# Editing a minibinder against endoribonuclease YbeY

The binder covered an exposed β-strand edge of endoribonuclease YbeY from Candidatus Manganitrophaceae bacterium, together with the surrounding helices and loops. This surface offered backbone hydrogen bonds, hydrophobic patches and a charged rim.

Target sequence: MIQVRNWTRQILLLQKFENGEVNVIFVNNRRIRDYNRDYRKIDRATDVLSFPMREGFGGDLHPDFLGDVMISLEMTEAEAKSYARAMDEQLLILLIHGILHLMGYDHEGSEAEEKKMIRRERFILKKIQDRSRGI

Starting binder, 81 residues: MKKFKVKIYRVTSAEYDKDGNIVSVEAVPVLEYELDEDSELAFVVSTKDDDPDRLILVEISRDGKKIYAFARPKDGVLELR

This is the structural model for those sequences.
């Protein structure tokens, strides 16, 4: 099964990033808690953190590189169990969420922006799952 | 307590569908380790064509459940020890 590479590529293409790159980083809860504390000032583990490309000098020096998506495998597993969902499906959901954040979607903004992000997430998830079933 | 196990393989060949998705691979094992609380497993995914000489298969498993990723290593970020 060739999931994370194919999934990330499909997400980028559905979002019209034909020449895009993303770093995918897998960690445990302790490591992501440290990042969440240091970057967001929230001292607790979370499931996914996104770090958009932040080159301040020269603006868009790396237009193809969107940034980093960091996912806790421990949190992914716990959430998969909680939702009675396969581990790989939960990972895909978090990957879509993290990549959309790199692209500027904001679920912490207005209610309208949150709903827009959720609709896009559901659309992408369905497209990828339908492709896996050969539809 | 059991940690996530990471197995890394070097890909020796890959087959792609018409949309550029990898559909099958041949790979040889390189190393395995446990992802501890201080470790990161990082890799780059791109929409551009893969360099087959730099493509790795990563198997992540716990309790018999497995996740697979294909990627090229990020420079100096892939934790090997």

Binder residues 41–46 formed a strand that paired with target V22, V24 and F26. To one side, binder F4, I60 and I67 covered a patch including target L73, M87 and L91, while acidic binder loops met target R5, R30, R31 and R131.

Every structure and outcome described here was computed, and none was measured. Each mutant of the binder was made from the best design so far, called the template, and compared with it. Edits were carried forward only where stated.

## Outer loops and hydrophobic contacts

The first mutant, N21D, ranked about level with the starting design. The loop asparagine had rested against target N6. Aspartate kept that contact, hydrogen-bonded to target Q10 and formed salt bridges with target R9 and R131. Binder D17 lost its own bridge to R131, however, so the new charge may partly have replaced an existing interaction.

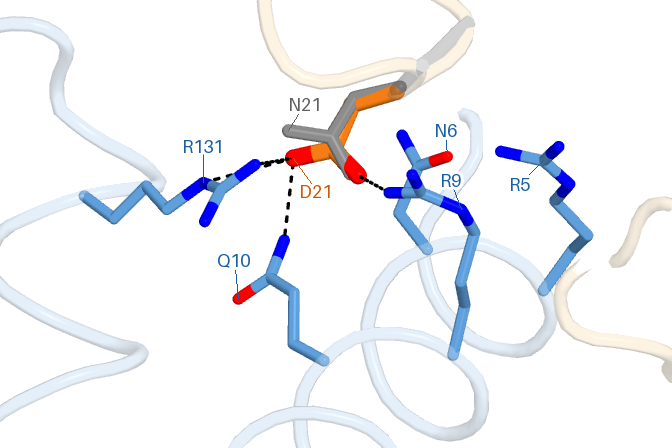
N21D near target R5, N6, R9, Q10 and R131, with the old side chain gray, the new one orange and target residues blue. The close-ups each come from a single predicted structure, whose polar contacts are dashed; some don't hold up in repeat predictions, and the text doesn't count them.

I67V/A69R came out far behind in the prediction, with no reliable binding pose. These strand positions had faced hydrophobic surface, I67 against target M87 and L91, and A69 against target V4. Shortening one and putting a long, charged side chain at the other could each have disrupted the fit.

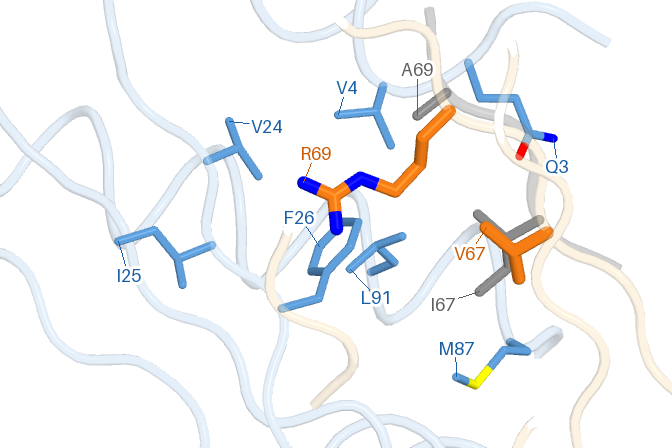
I67V/A69R laid onto the earlier design's pose, near target V4, F26, M87 and L91.

The calculation also strongly disfavored F4W/F43E, which could not be placed confidently on the target. Binder F4 had lain against target L73, E74, E77 and M87, and binder F43 against target V4, V24 and F26. Tryptophan may have been too bulky, or glutamate too costly to bury.

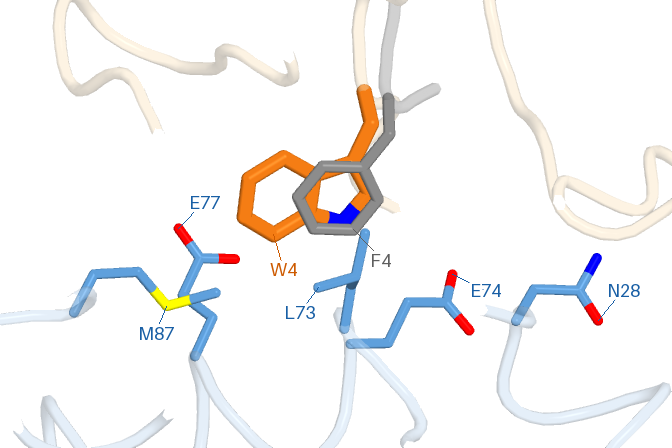
F4W beside target L73, E74, E77 and M87.

V77R ranked better and became the template. Neither valine nor arginine at this loop position touched the target consistently, and binder K74 lost its contact with target N23. The contacts did not explain the gain.

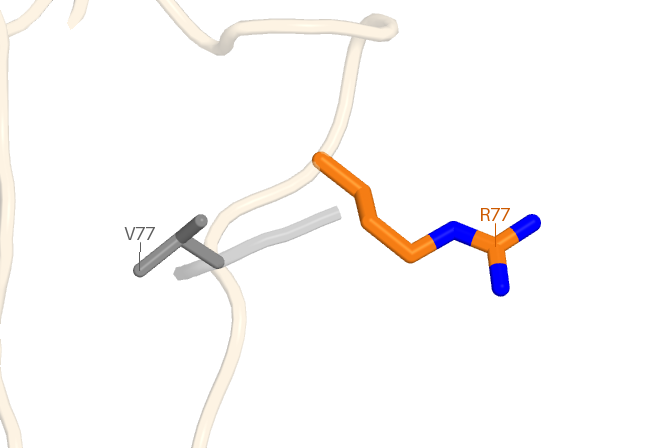
V77R, with the old binder laid onto the new pose and no target residue close enough to draw.

## The paired strand and its surroundings

With V45F, the prediction was essentially unchanged. Valine in the paired strand had touched target R5 and T8. Phenylalanine additionally reached target V4 and V24, preserving the backbone pairing with target V22. Binder F43 lost contact with that same V4 and V24, suggesting that one ring had simply taken over from another.

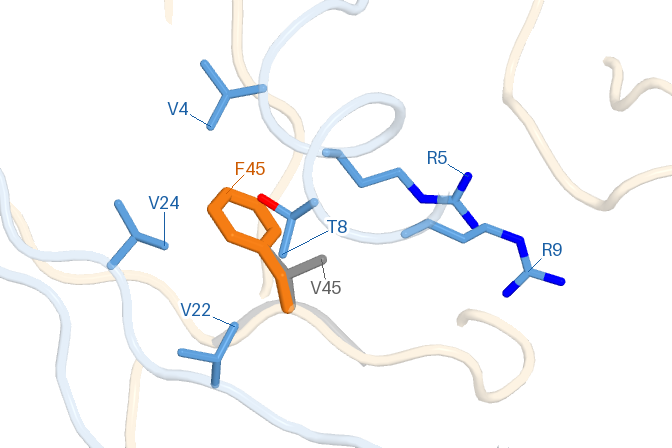
V45F among target V4, R5, T8, V22 and V24.

The modelled interface deteriorated sharply with D36P. The loop backbone at this position had hydrogen-bonded to target N28, whereas proline made no lasting contact. Proline lacks an amide hydrogen and restricts the backbone, so it may have reshaped the loop. Binder E37 picked up a bond to N28, but binder F4 lost target E74 and M87.

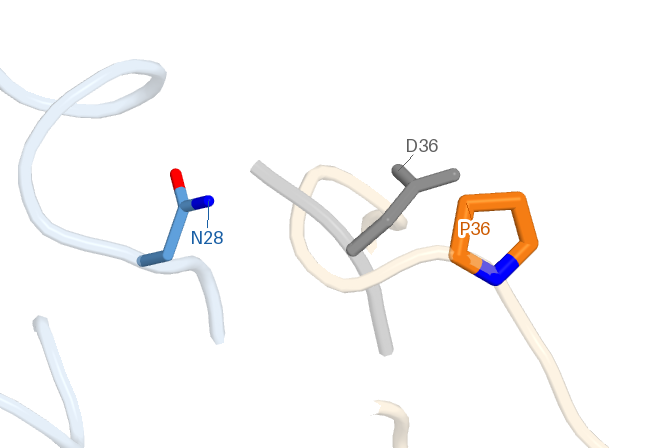
D36P next to target N28.

F4V was expected to reduce affinity greatly. Phenylalanine had spanned target L73, E74, E77 and M87, and valine held on to none of them. As a lone edit, it showed that this loop position mattered, probably because reaching the target's helices took a large side chain.

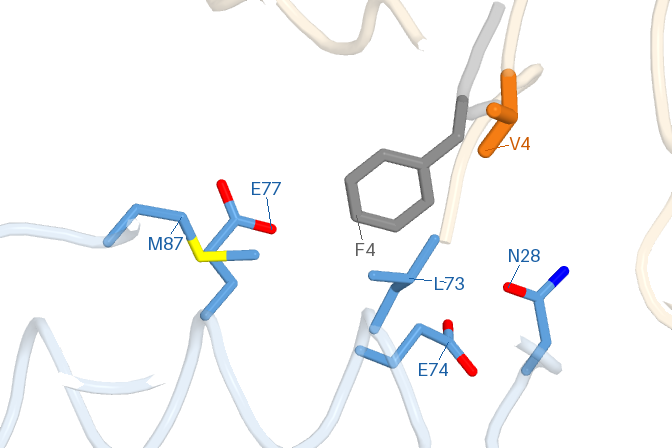
F4V facing target L73, E74, E77 and M87.

D19P/A69M ranked worse. Binder D19 had made a backbone hydrogen bond to target R9 and a salt bridge with target R131. Proline only grazed R9, and nearby binder N21 and I22 lost contacts too. Methionine at 69 kept target V4 and added target F26. A disturbed loop seemed a plausible cause, although crowding by methionine could not be excluded.

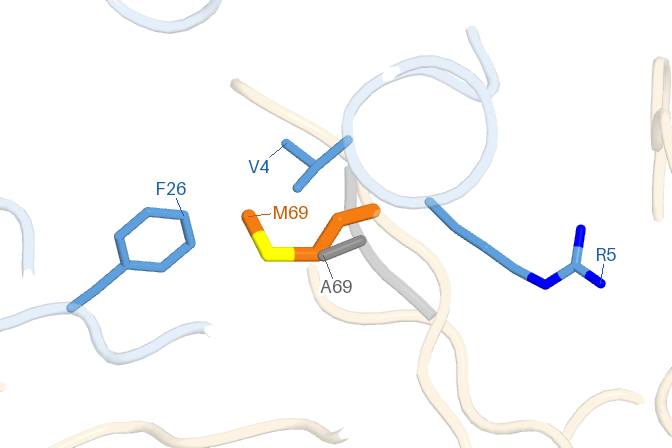
A69M near target V4, R5 and F26.

V45F/A69V came out ahead in the prediction, and both edits entered the template. F45 again extended to target V4 and V24, while V69 touched V4 as alanine had. Elsewhere, binder V25 gained contact with target I2. Since V45F alone had been neutral, the difference pointed to A69V, by itself or in concert with the ring. A slightly larger side chain well suited to strands may have tightened the packing around V4.

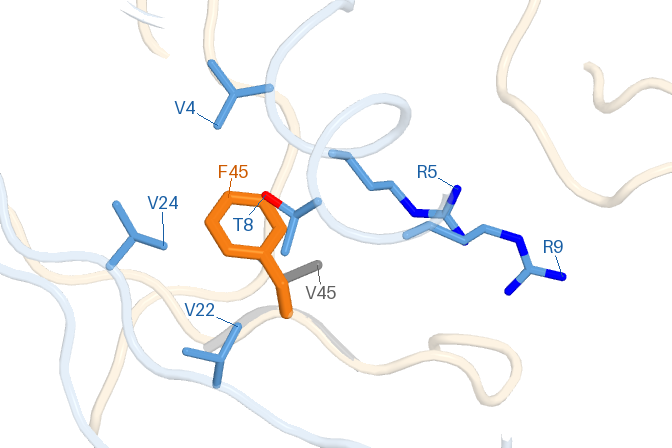
V45F in the V45F/A69V mutant, with target V4, R5, T8 and V24.

S39E left the ranking much as it was. Serine in this loop had only brushed target F26 and V27. Glutamate also brushed target R31, but formed no salt bridge despite the complementary charge.

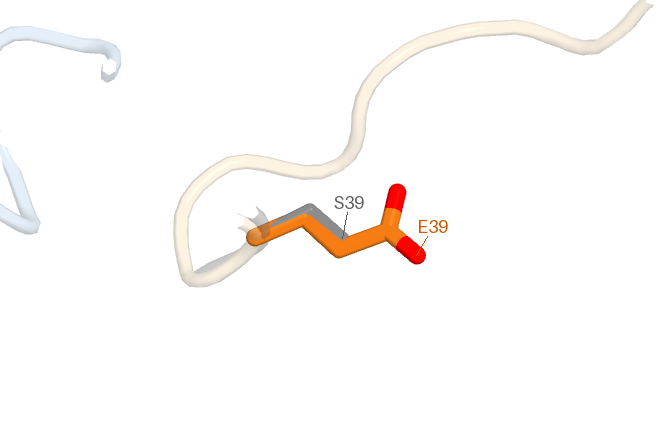
S39E, with no target residue close enough to draw.

L41V/K74D was heavily disfavored by the calculation. Valine retained the strand's backbone bond to target F26 and gained side-chain contact with it. At loop position 74, aspartate lost the contact lysine had made with target N23, and binder I22 and V25 let go of target I2. The earlier V77R mutant had lost the N23 contact while ranking better, so that loss was an unconvincing explanation by itself.

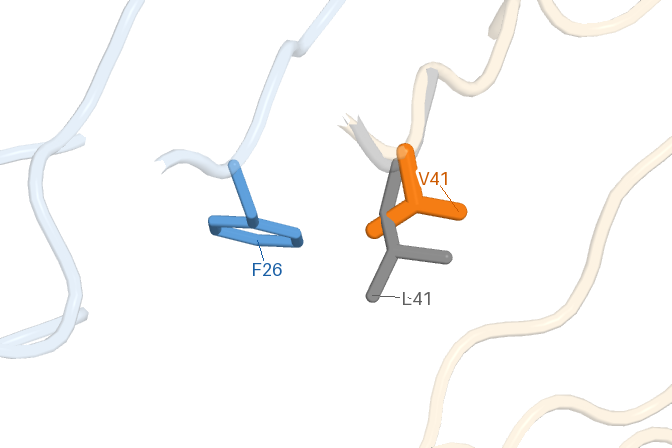
L41V against target F26.

## Helix contacts and the ends of the paired strand

R62S/I67G ranked far worse. Serine reduced the salt bridge between binder R62 and target E77 to a hydrogen bond. Glycine gave up the packing of I67 on target M87 and L91, and merely skimmed target I2. Glycine also tends to destabilize strands, so both the binder's fold and its interface may have suffered.

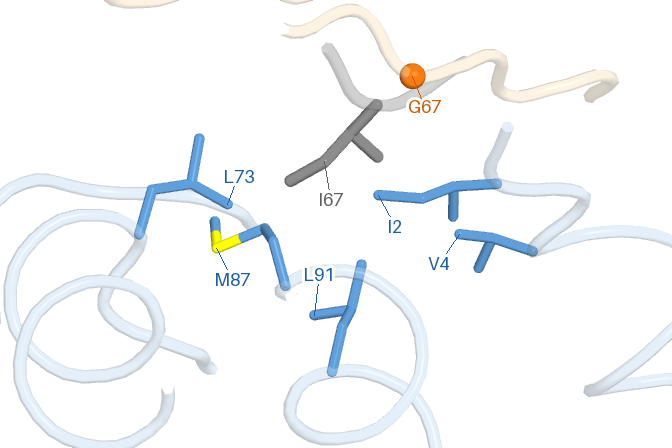
I67G near target I2, L73, M87 and L91.

For D19E/F45K, the prediction was a large drop in affinity. Glutamate traded the backbone bond to target R9 for a salt bridge with target R131. Lysine kept the strand pairing and hydrogen-bonded to target N6, but lost the ring's contacts with target V4 and R5. A positive charge between hydrophobic residues and an arginine was the likelier liability, though it was not tested alone.

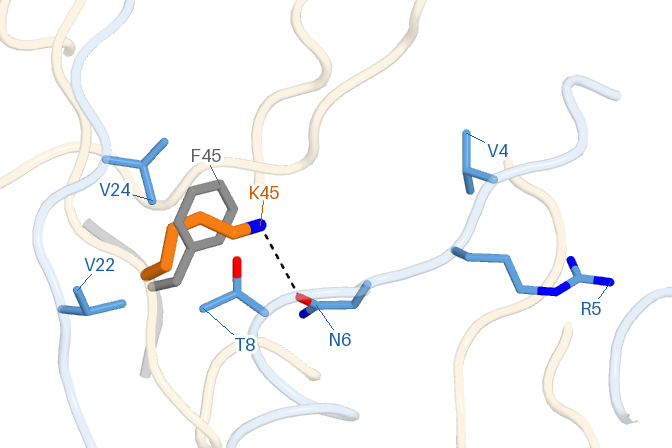
F45K among target V4, R5, N6, T8 and V24.

F45V/T47V was neither favored nor disfavored. Returning to valine at 45 gave up target V4 and V24. Just beyond the strand, V47 lost threonine's side-chain hydrogen bonds to the backbone of target E18 and G20, yet kept the backbone pairing with G20 and the packing on target L12, L13 and E18. Valine's similar shape may have been enough in this combination.

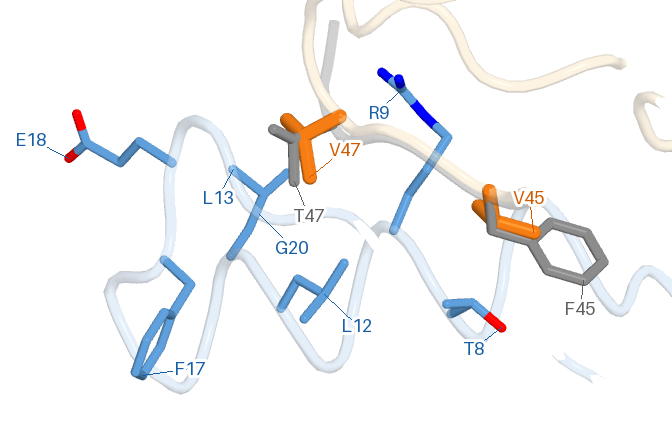
T47V and F45V near target T8, R9, L12, L13, E18 and G20.

T47L/I67Y fell well behind the template in the prediction. Leucine still touched target L12 and L13, but lost the hydrogen bonds made by threonine's hydroxyl, as well as the backbone bond to target R9. Tyrosine kept target M87, reached target I2 and hydrogen-bonded to target E77, but lost target L91. Binder residues 19–21 also shed contacts, suggesting that one or both larger side chains had shifted the binder.

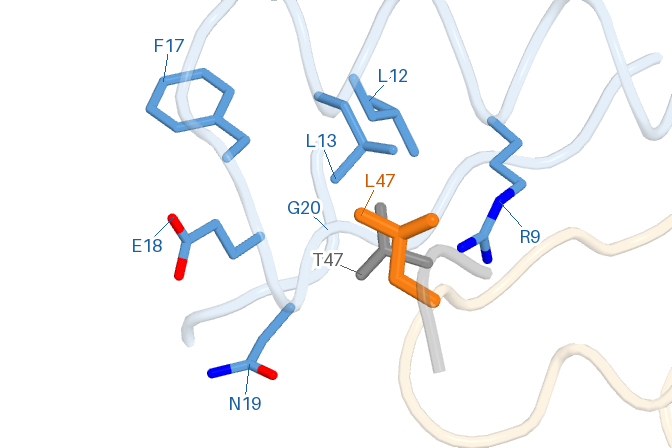
T47L beside target R9, L12, L13, E18 and G20.

## The charged rim and aromatic contacts

D19E/E37K made little difference to the ranking. E19 kept the backbone bond to target R9 and added a salt bridge with target R131. K37 still lay against target R30 but lost glutamate's salt bridge to it. The changes may have cancelled out, or these loop charges may have mattered little. This tolerance of D19E strengthened the suspicion that lysine had caused the decline of D19E/F45K.

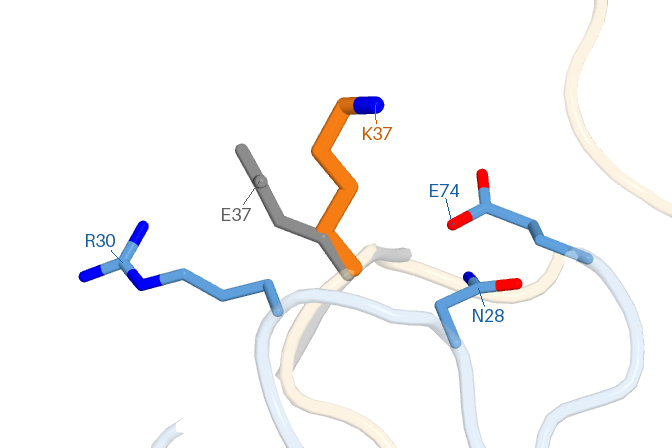
E37K near target N28, R30 and E74.

The modelled interface deteriorated with A42S/F43W. In the paired strand, serine touched target I25 as alanine had, and tryptophan preserved both the backbone bond to target V24 and the packing on target F26. These unchanged contacts offered no explanation, though a hydroxyl beside I25 or a larger ring could have fitted less well.

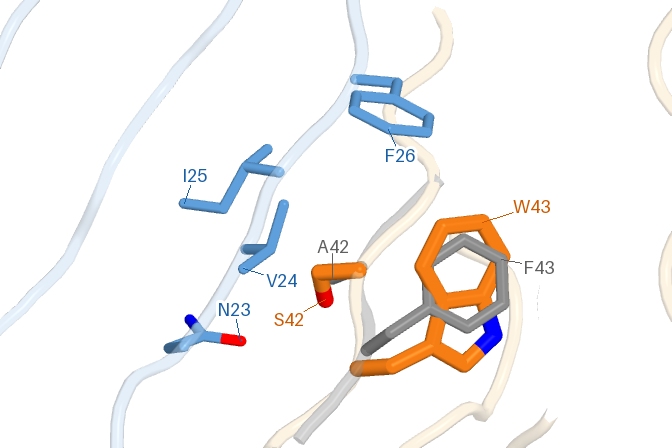
F43W and A42S opposite target N23, V24, I25 and F26.

L35M/D50E was expected to enhance affinity and became the template. Methionine exchanged leucine's backbone bond to target N28 for packing on target V27 and L73. Binder D50 had been at the edge of contact with target R5, whereas the longer glutamate formed a salt bridge. Both loop edits plausibly helped through extra reach, but their contributions were not separated.

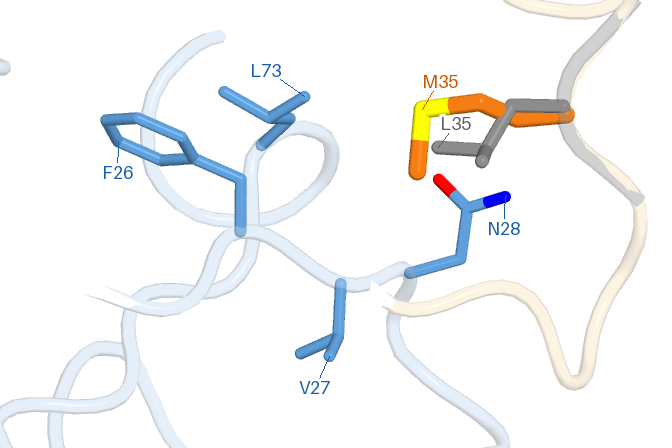
L35M with target F26, V27, N28 and L73.

F4L/F70Y ranked much worse. Leucine retained target L73 but lost target E74, and tyrosine at strand position 70 retained target R5 but lost target I2. Binder I22 and V25 also left I2, and binder M35 left L73. The thinner packing at position 4 echoed F4V, although tyrosine's added hydroxyl may have contributed.

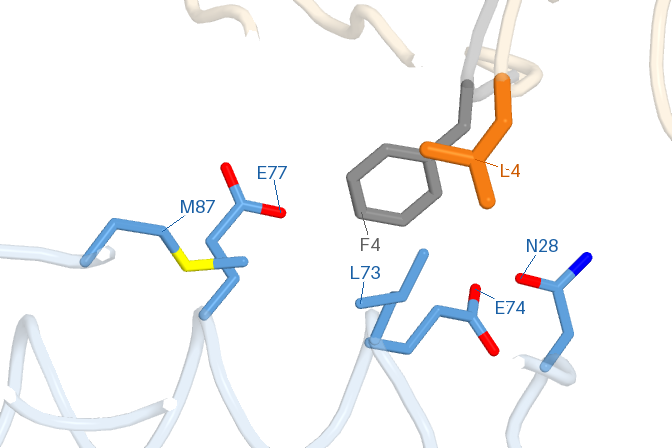
F4L facing target L73, E74, E77 and M87.

## What the target wants from a binder

The best design carried L35M, V45F, D50E, A69V and V77R. It ranked far better than the start and had a confidently predicted interface.

Its sequence: MKKFKVKIYRVTSAEYDKDGNIVSVEAVPVLEYEMDEDSELAFVFSTKDEDPDRLILVEISRDGKKIYVFARPKDGRLELR

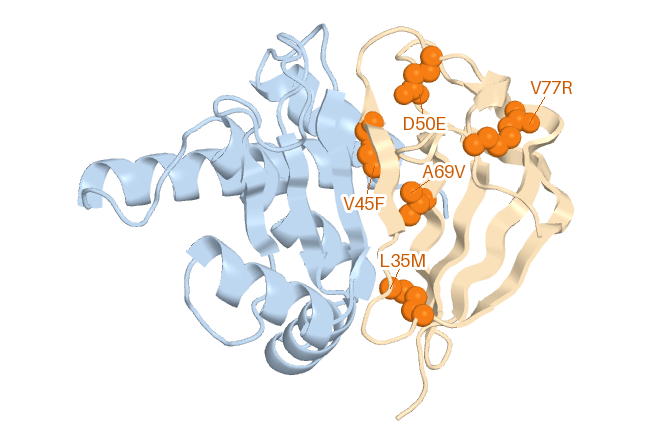
The whole final complex, with the target pale blue, the binder pale orange and side chains that differ from the start shown as orange spheres.

The predictions favored a binder strand paired with target V22–F26 and flanked by closely fitted hydrophobic side chains. On the binder, that meant phenylalanine at 4 and 43, phenylalanine or valine at 45, a compact threonine or valine at 47, isoleucine at 67 and valine at 69. The evidence was most direct for position 4, since the others were mostly edited in pairs.

At the rim, the calculation favored binder M35 reaching target V27 and L73, together with binder E50 reaching target R5. It also favored arginine at binder position 77, for no evident reason. Adding acidic side chains at binder positions 21 or 39 brought no clear predicted gain.

The predictions argued against shrinking binder F4 or placing proline at 36. More tentatively, they disfavored proline at 19, charges at 43, 45 or 69, and smaller or bulkier replacements for I67.